Q: How can a nanobody hold a site made mostly of beta strands, where greasy and aromatic side chains lie among charged ones and backbone groups need hydrogen-bond partners? Here the target is a calcineurin-like phosphoesterase domain-containing protein from Physalacriaceae, possibly a single domain of it.

Target: MADEYIHLATEHGPIHYQLVGVVYFGHSHFTSRYIDPSGTVWFNDGMVQGRRAAHEGHISNLNMLKDPTGKIPDAFIYRWLAA

Starting nanobody: QVQLVESGGGLVQAGGSLRLSCAVSGRTLSSYNMGWFRQAPGKEREFVAGIVPVDGRTYVADSAKGRFTISRDNAKNSVYLQMDSLKPEDTALYYCAATRLKIIGRRFYEPLMDYWGQGTQVTVSS

A: The starting model uses the CDR3 loop. Every structure and binding outcome here is computed, and none is measured. Numbering runs sequentially along each chain and follows no antibody scheme.

Binder Lys102 and Ile104 form backbone hydrogen bonds with target Tyr78 and Phe76, respectively, while binder Leu101, Ile103 and Leu112 gather around target Ile77. This design is the baseline until a mutant outranks it.

Q: Could Leu101Tyr with Tyr109Asn boost predicted binding?

A: No, it is predicted to reduce binding. In the binder's CDR3, Leu101 rests against target Ile77 and Arg79, while Tyr109 lies against target Val23, Phe30 and Ala75 and hydrogen-bonds to Asp74. The mutant cannot be placed reliably on the target, so its contacts are unknown and either change could be responsible.

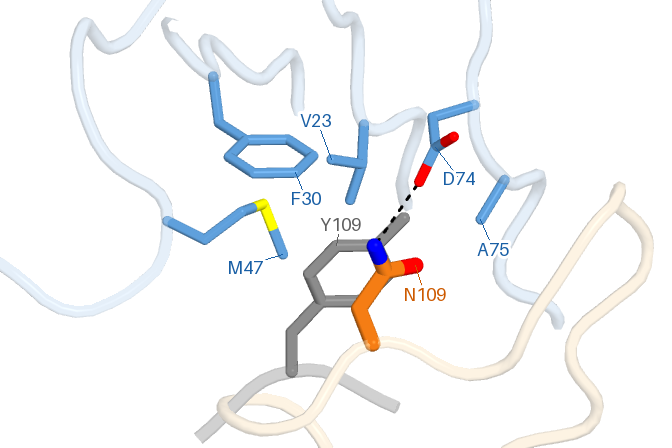
Tyr109Asn near target Val23, Phe30 and Asp74, with the old side chain gray, the new one orange and target residues blue. Throughout, dashed lines are the polar contacts of just the one model drawn; the description keeps to bonds found in a majority of the models.

Q: Does the Lys102Arg mutant lose or gain affinity?

A: It gains predicted affinity and becomes the baseline. Lysine lies against target Tyr17 and Tyr78. Arginine keeps the Tyr17 contact and the backbone bond to Tyr78, but no longer packs against the latter. Binder Pro111 also reaches target Val48. Arginine's flat guanidinium group may suit an aromatic neighbour, though the contacts do not settle the cause.

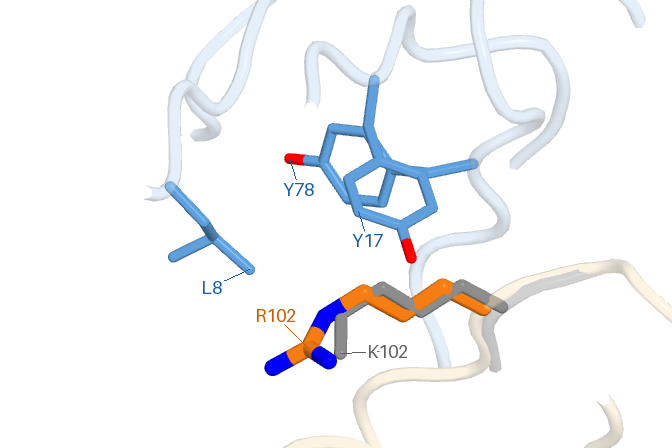
Lys102Arg beside target Tyr17 and Tyr78.

Q: Is binding better after Arg102Leu and Arg106Pro?

A: Better, yes, by prediction, and both changes enter the baseline. Leucine touches target Tyr17, restores packing on Tyr78 and keeps the backbone bond. At CDR3 position 106, a salt bridge to target Asp74 gives way to proline resting against that residue. Leucine may fit the aromatic rings better, and proline may stiffen the loop, but their contributions cannot be separated.

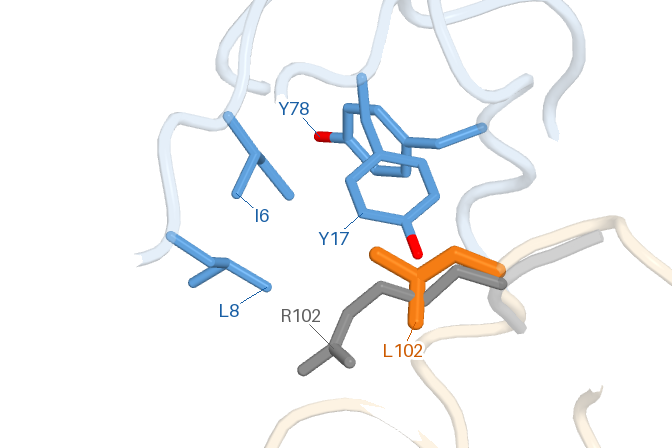
Arg102Leu beside target Tyr17 and Tyr78.

Q: Could Ile104Leu strengthen binding?

A: No, predicted binding stays about level, so isoleucine remains. Both isomers bond to the backbone of target Phe76 and lean on Tyr78. The side chain's branching seems to matter little here.

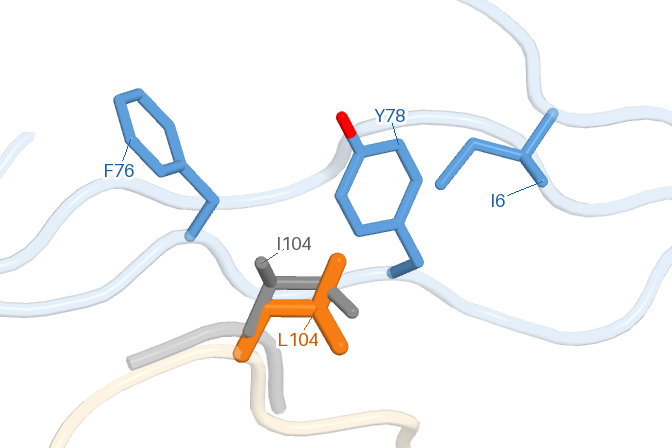
Ile104Leu next to target Phe76 and Tyr78.

Q: Is affinity lost or gained with Tyr109Asn and Leu112Ile?

A: Much is lost in the prediction. In the baseline, binder Tyr109 also covers target Met47, and Leu112, further along CDR3, touches target Met47 and Ile77. The mutant has no dependable bound arrangement. That has now happened in both mutants carrying Asn109, which suggests that a small amide cannot replace the ring, although each has another change too.

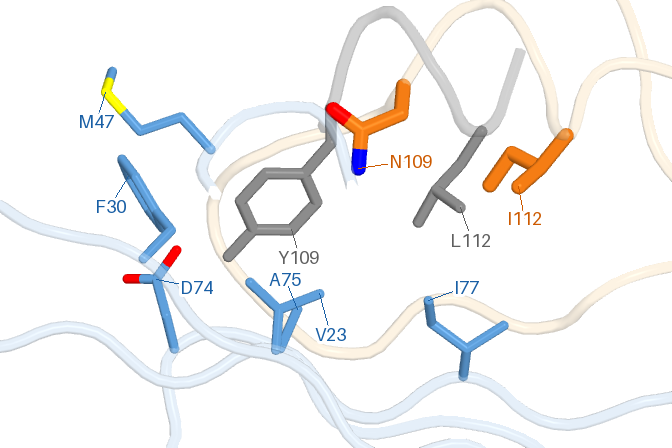
Tyr109Asn and Leu112Ile with target Val23, Phe30, Met47 and Ile77.

Q: Does binding improve after Pro106Gly and Tyr109Thr?

A: No, it is predicted to be far worse. Glycine only grazes target Asp74, where proline packs. Threonine keeps none of the tyrosine's contacts, and binder Ile103 leaves target Ile77. Threonine is probably too short to reach the hydrophobic patch, and glycine may also loosen the loop.

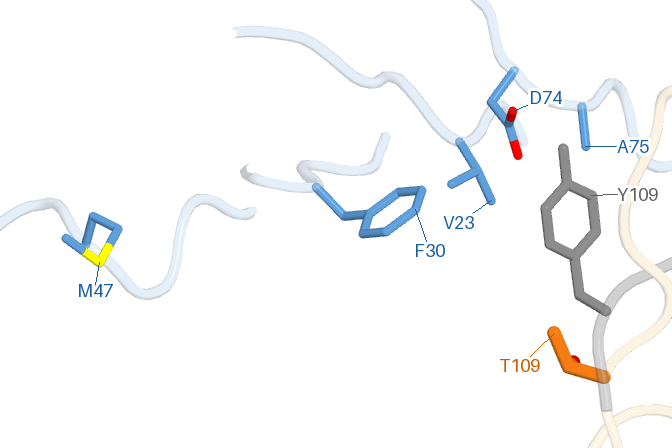
Tyr109Thr by target Val23, Phe30, Met47 and Asp74.

Q: Could Leu102Met with Tyr109Glu raise affinity?

A: No, the computed affinity falls. Methionine keeps the contact with target Tyr17 and the backbone bond, but gives up leucine's packing on Tyr78. Glutamate finds no lasting partner, and binder Ile103 loses target Ile77. A carboxylate seems ill suited to a greasy patch bordered by the target's acidic Asp74.

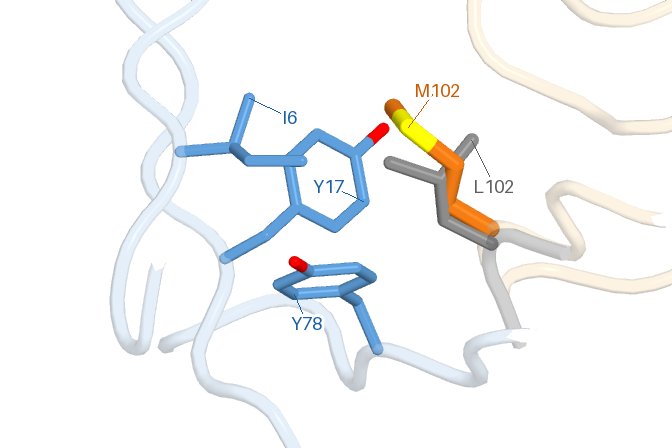
Leu102Met beside target Tyr17 and Tyr78.

Q: Does Leu102Met alone lose or gain affinity?

A: Neither, according to the prediction, and leucine stays. Methionine again holds target Tyr17 and the backbone bond without packing on Tyr78. Since that costs little, Tyr109Glu is the likely cause of the previous mutant's decline.

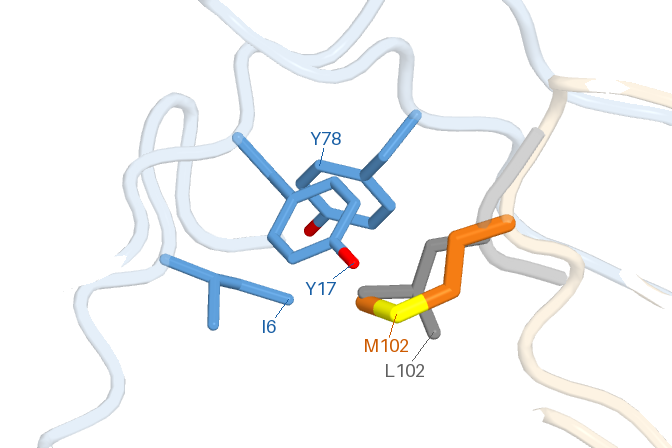
Leu102Met with target Ile6, Tyr17 and Tyr78.

Q: Is binding better after Phe108Leu and Glu110Ala?

A: Yes, it is computed to be better, and both changes join the baseline. These CDR3 positions flank Tyr109, but neither touches the target consistently, before or after. The contacts therefore leave the gain unexplained. An effect on loop shape or charge is possible.

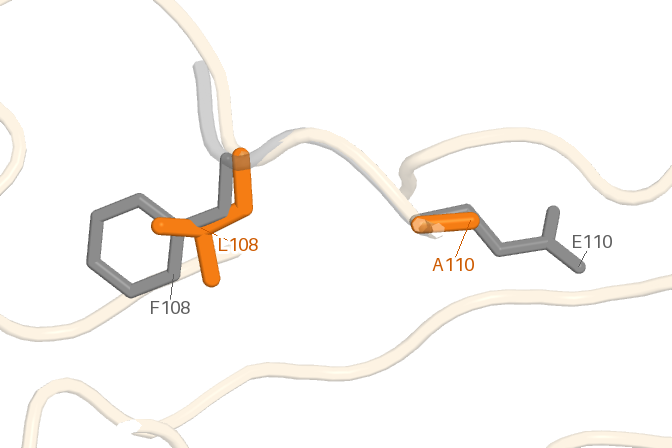
Phe108Leu and Glu110Ala, with no target residue near enough to draw.

Q: Could Arg100Tyr with Leu102Ile boost binding?

A: No, it is expected to stay about level, and neither is kept. Early in CDR3, Arg100 brushes target Trp80, whereas tyrosine makes no stable contact. Ile102 reproduces leucine's packing and backbone bond. Binder Leu101 loses target Arg79, and binder Ile103 and Leu112 lose target Ile77, so the outcome does not track every contact.

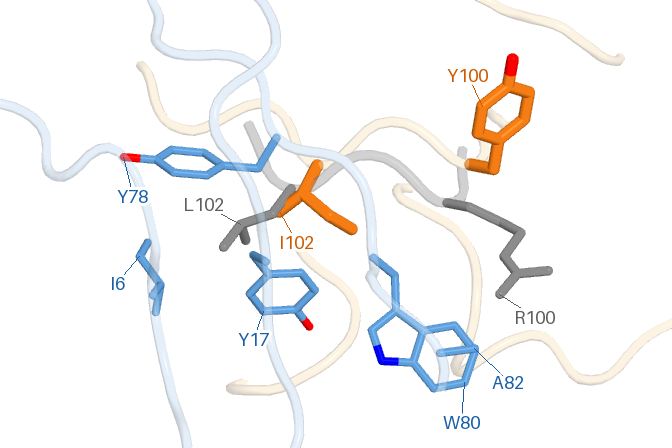
Arg100Tyr and Leu102Ile near target Tyr17, Tyr78 and Trp80.

Q: Does Leu101Ile lose or gain affinity?

A: It loses predicted affinity. Leucine spans target Ile77 and Arg79, but isoleucine reaches only Ile77, and binder Ile103 slips off that residue. Branching close to the backbone may fit poorly here. The previous mutant loses these contacts without penalty, however, so they cannot be the whole explanation.

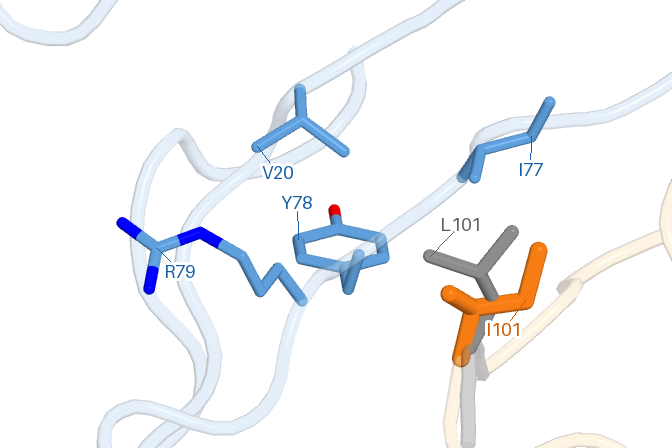
Leu101Ile by target Ile77 and Arg79.

Q: Is binding better after Val54Ala and Pro111Arg?

A: No, it is modelled as worse. In CDR2, valine skims target Thr10 and Ile15, and alanine skims Leu8 and Thr10. In CDR3, arginine trades proline's packing on target Met47 for a hydrogen bond to its backbone. Binder Tyr109 loses target Phe30, and binder Ile103 loses target Ile77. Proline may help position the nearby tyrosine, though neither change is isolated.

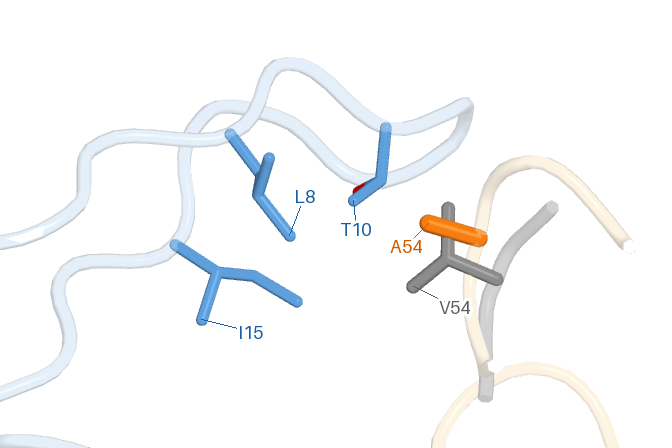
Val54Ala near target Leu8, Thr10 and Ile15.

Q: Could Val54Glu with Leu102Arg improve binding?

A: No, it is predicted to reduce binding sharply. Charges replace a valine at the rim and a leucine against target Tyr17 and Tyr78, and no trustworthy complex emerges. Arg102 is accommodated in an earlier baseline, so suspicion falls on Glu54 or the combination.

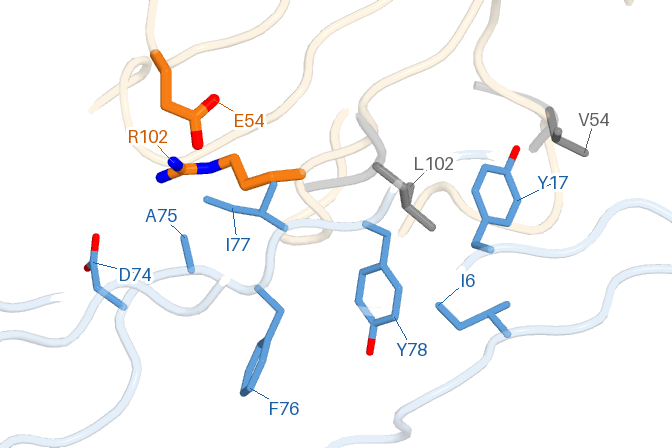
Val54Glu and Leu102Arg, with target residues including Tyr17 and Tyr78.

Q: Is affinity lost or gained with Asn33Thr?

A: Neither, by prediction, so asparagine stays. This CDR1 position has no persistent target contact with either side chain. Binder Ile103 loses target Ile77 again, apparently at little cost.

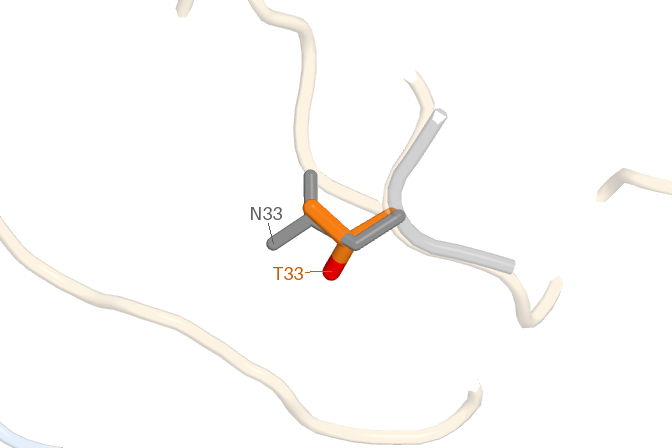
Asn33Thr, with no target residue close enough to show.

Q: Is binding better after Arg107Trp?

A: No, it is expected to be far worse. In the baseline, this CDR3 arginine forms a salt bridge with target Asp74. Tryptophan hydrogen-bonds to Asp74 and settles on target Phe30, while binder Tyr109 loses Phe30. This lone change suggests that a neutral hydrogen bond cannot replace the charge pair, or that the bulky indole crowds the tyrosine, or both.

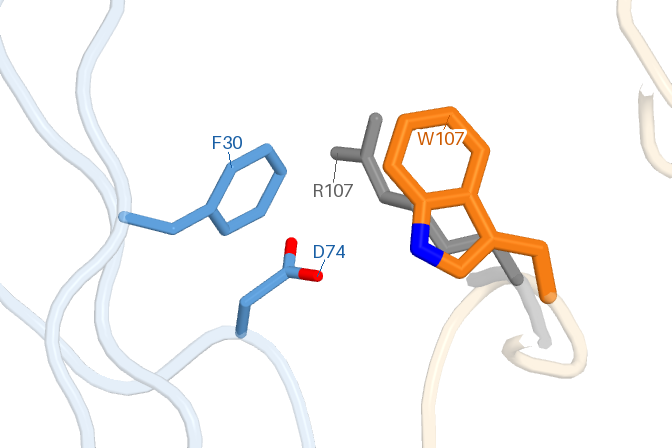
Arg107Trp beside target Phe30 and Asp74.

Q: Could Val54Ile with Leu102Gln strengthen binding?

A: No, the modelled binding is much weaker. Isoleucine packs against target Leu8 and Tyr17, where valine barely meets the surface. Glutamine keeps leucine's contacts and adds a hydrogen bond to Tyr17, while binder Ile103 loses target Ile77. The added contacts do not explain the decline. Burying a polar amide may be costly, or Ile54 may crowd the site.

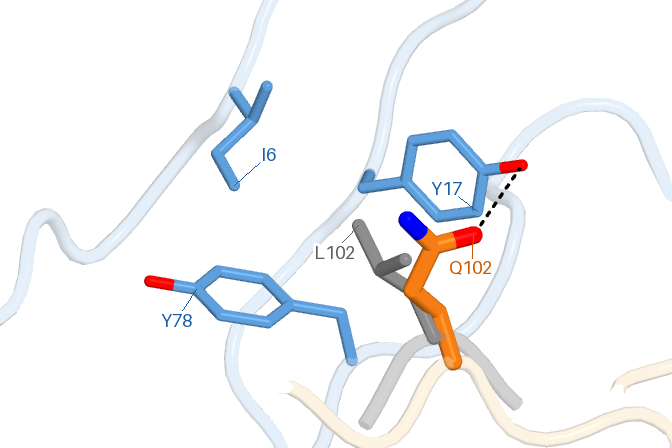
Leu102Gln next to target Tyr17 and Tyr78.

Q: Does the mutant with Leu101Asp and Tyr109Phe lose or gain affinity?

A: It loses affinity in the model. Aspartate keeps leucine's neighbours, touches target Tyr78 and forms a salt bridge with Arg79. Phenylalanine retains target Val23 and Ala75, but loses Phe30, Met47 and the hydrogen bond to Asp74. Binder Leu102 shifts its packing from target Tyr78 to Ile6, and binder Ile103 leaves target Ile77. The missing hydroxyl, or a charge beside hydrophobic Ile77, may outweigh the new salt bridge.

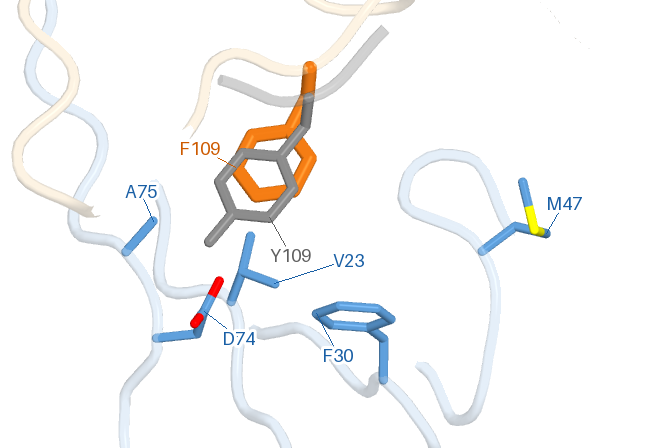
Tyr109Phe with target Val23, Phe30, Met47, Asp74 and Ala75.

Q: Is binding better after Pro53Phe and Leu102Ile?

A: No, it is predicted to be worse. At CDR2 position 53, phenylalanine only brushes target Tyr17, as proline does. Ile102 keeps leucine's contacts, while binder Leu101 loses target Arg79. Ile102 also appears in a level mutant, so the loss of proline's shaping of CDR2 is a plausible but unproven cause.

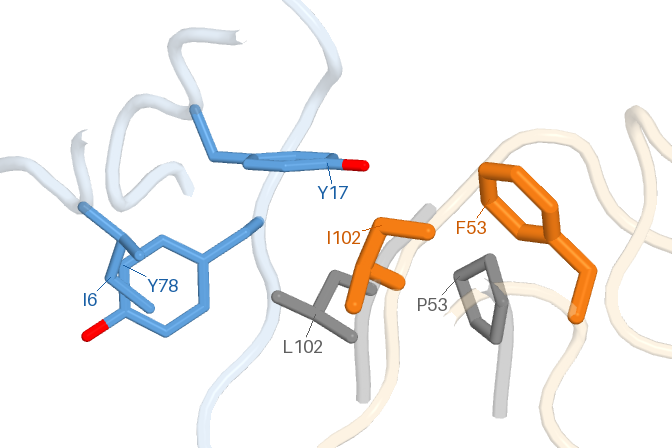
Pro53Phe and Leu102Ile near target Ile6, Tyr17 and Tyr78.

Q: Which design comes out best overall?

A: The one carrying Lys102Leu, Arg106Pro, Phe108Leu and Glu110Ala. Its predicted binding is far better than the starting design's, with moderate confidence in the interface.

Final nanobody: QVQLVESGGGLVQAGGSLRLSCAVSGRTLSSYNMGWFRQAPGKEREFVAGIVPVDGRTYVADSAKGRFTISRDNAKNSVYLQMDSLKPEDTALYYCAATRLLIIGPRLYAPLMDYWGQGTQVTVSS

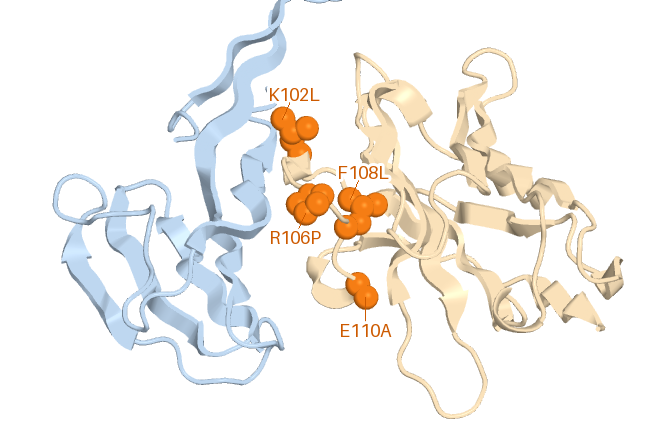
The final complex, with the target pale blue, the binder pale orange and side chains that differ from the start as orange spheres.

Q: What does this target want from a binder?

A: The predictions favor a CDR3 whose positions 102 and 104 pair with the backbone of target Tyr78 and Phe76, and which carries hydrophobic side chains there. Leucine suits 102, with methionine and probably isoleucine tolerated, and either isoleucine or leucine serves at 104. Leucine is preferred at 101, against target Ile77 and Arg79, with Ile103 and Leu112 completing that cluster.

They also favor Tyr109 across target Val23, Phe30, Met47 and Ala75, hydrogen-bonded to Asp74, and Arg107 pairing with the same aspartate. Pro106, Leu108 and Ala110 belong to the best design, though none is assessed alone.

The predictions argue against tryptophan at 107 and isoleucine at 101. With less certainty, because the changes come in pairs, they argue against replacing Tyr109, particularly with small or acidic residues, and against disturbing Pro53, Val54 or Pro111. An extra hydrogen bond or salt bridge is no guarantee of better predicted binding, especially where it replaces a hydrophobic side chain that already fits.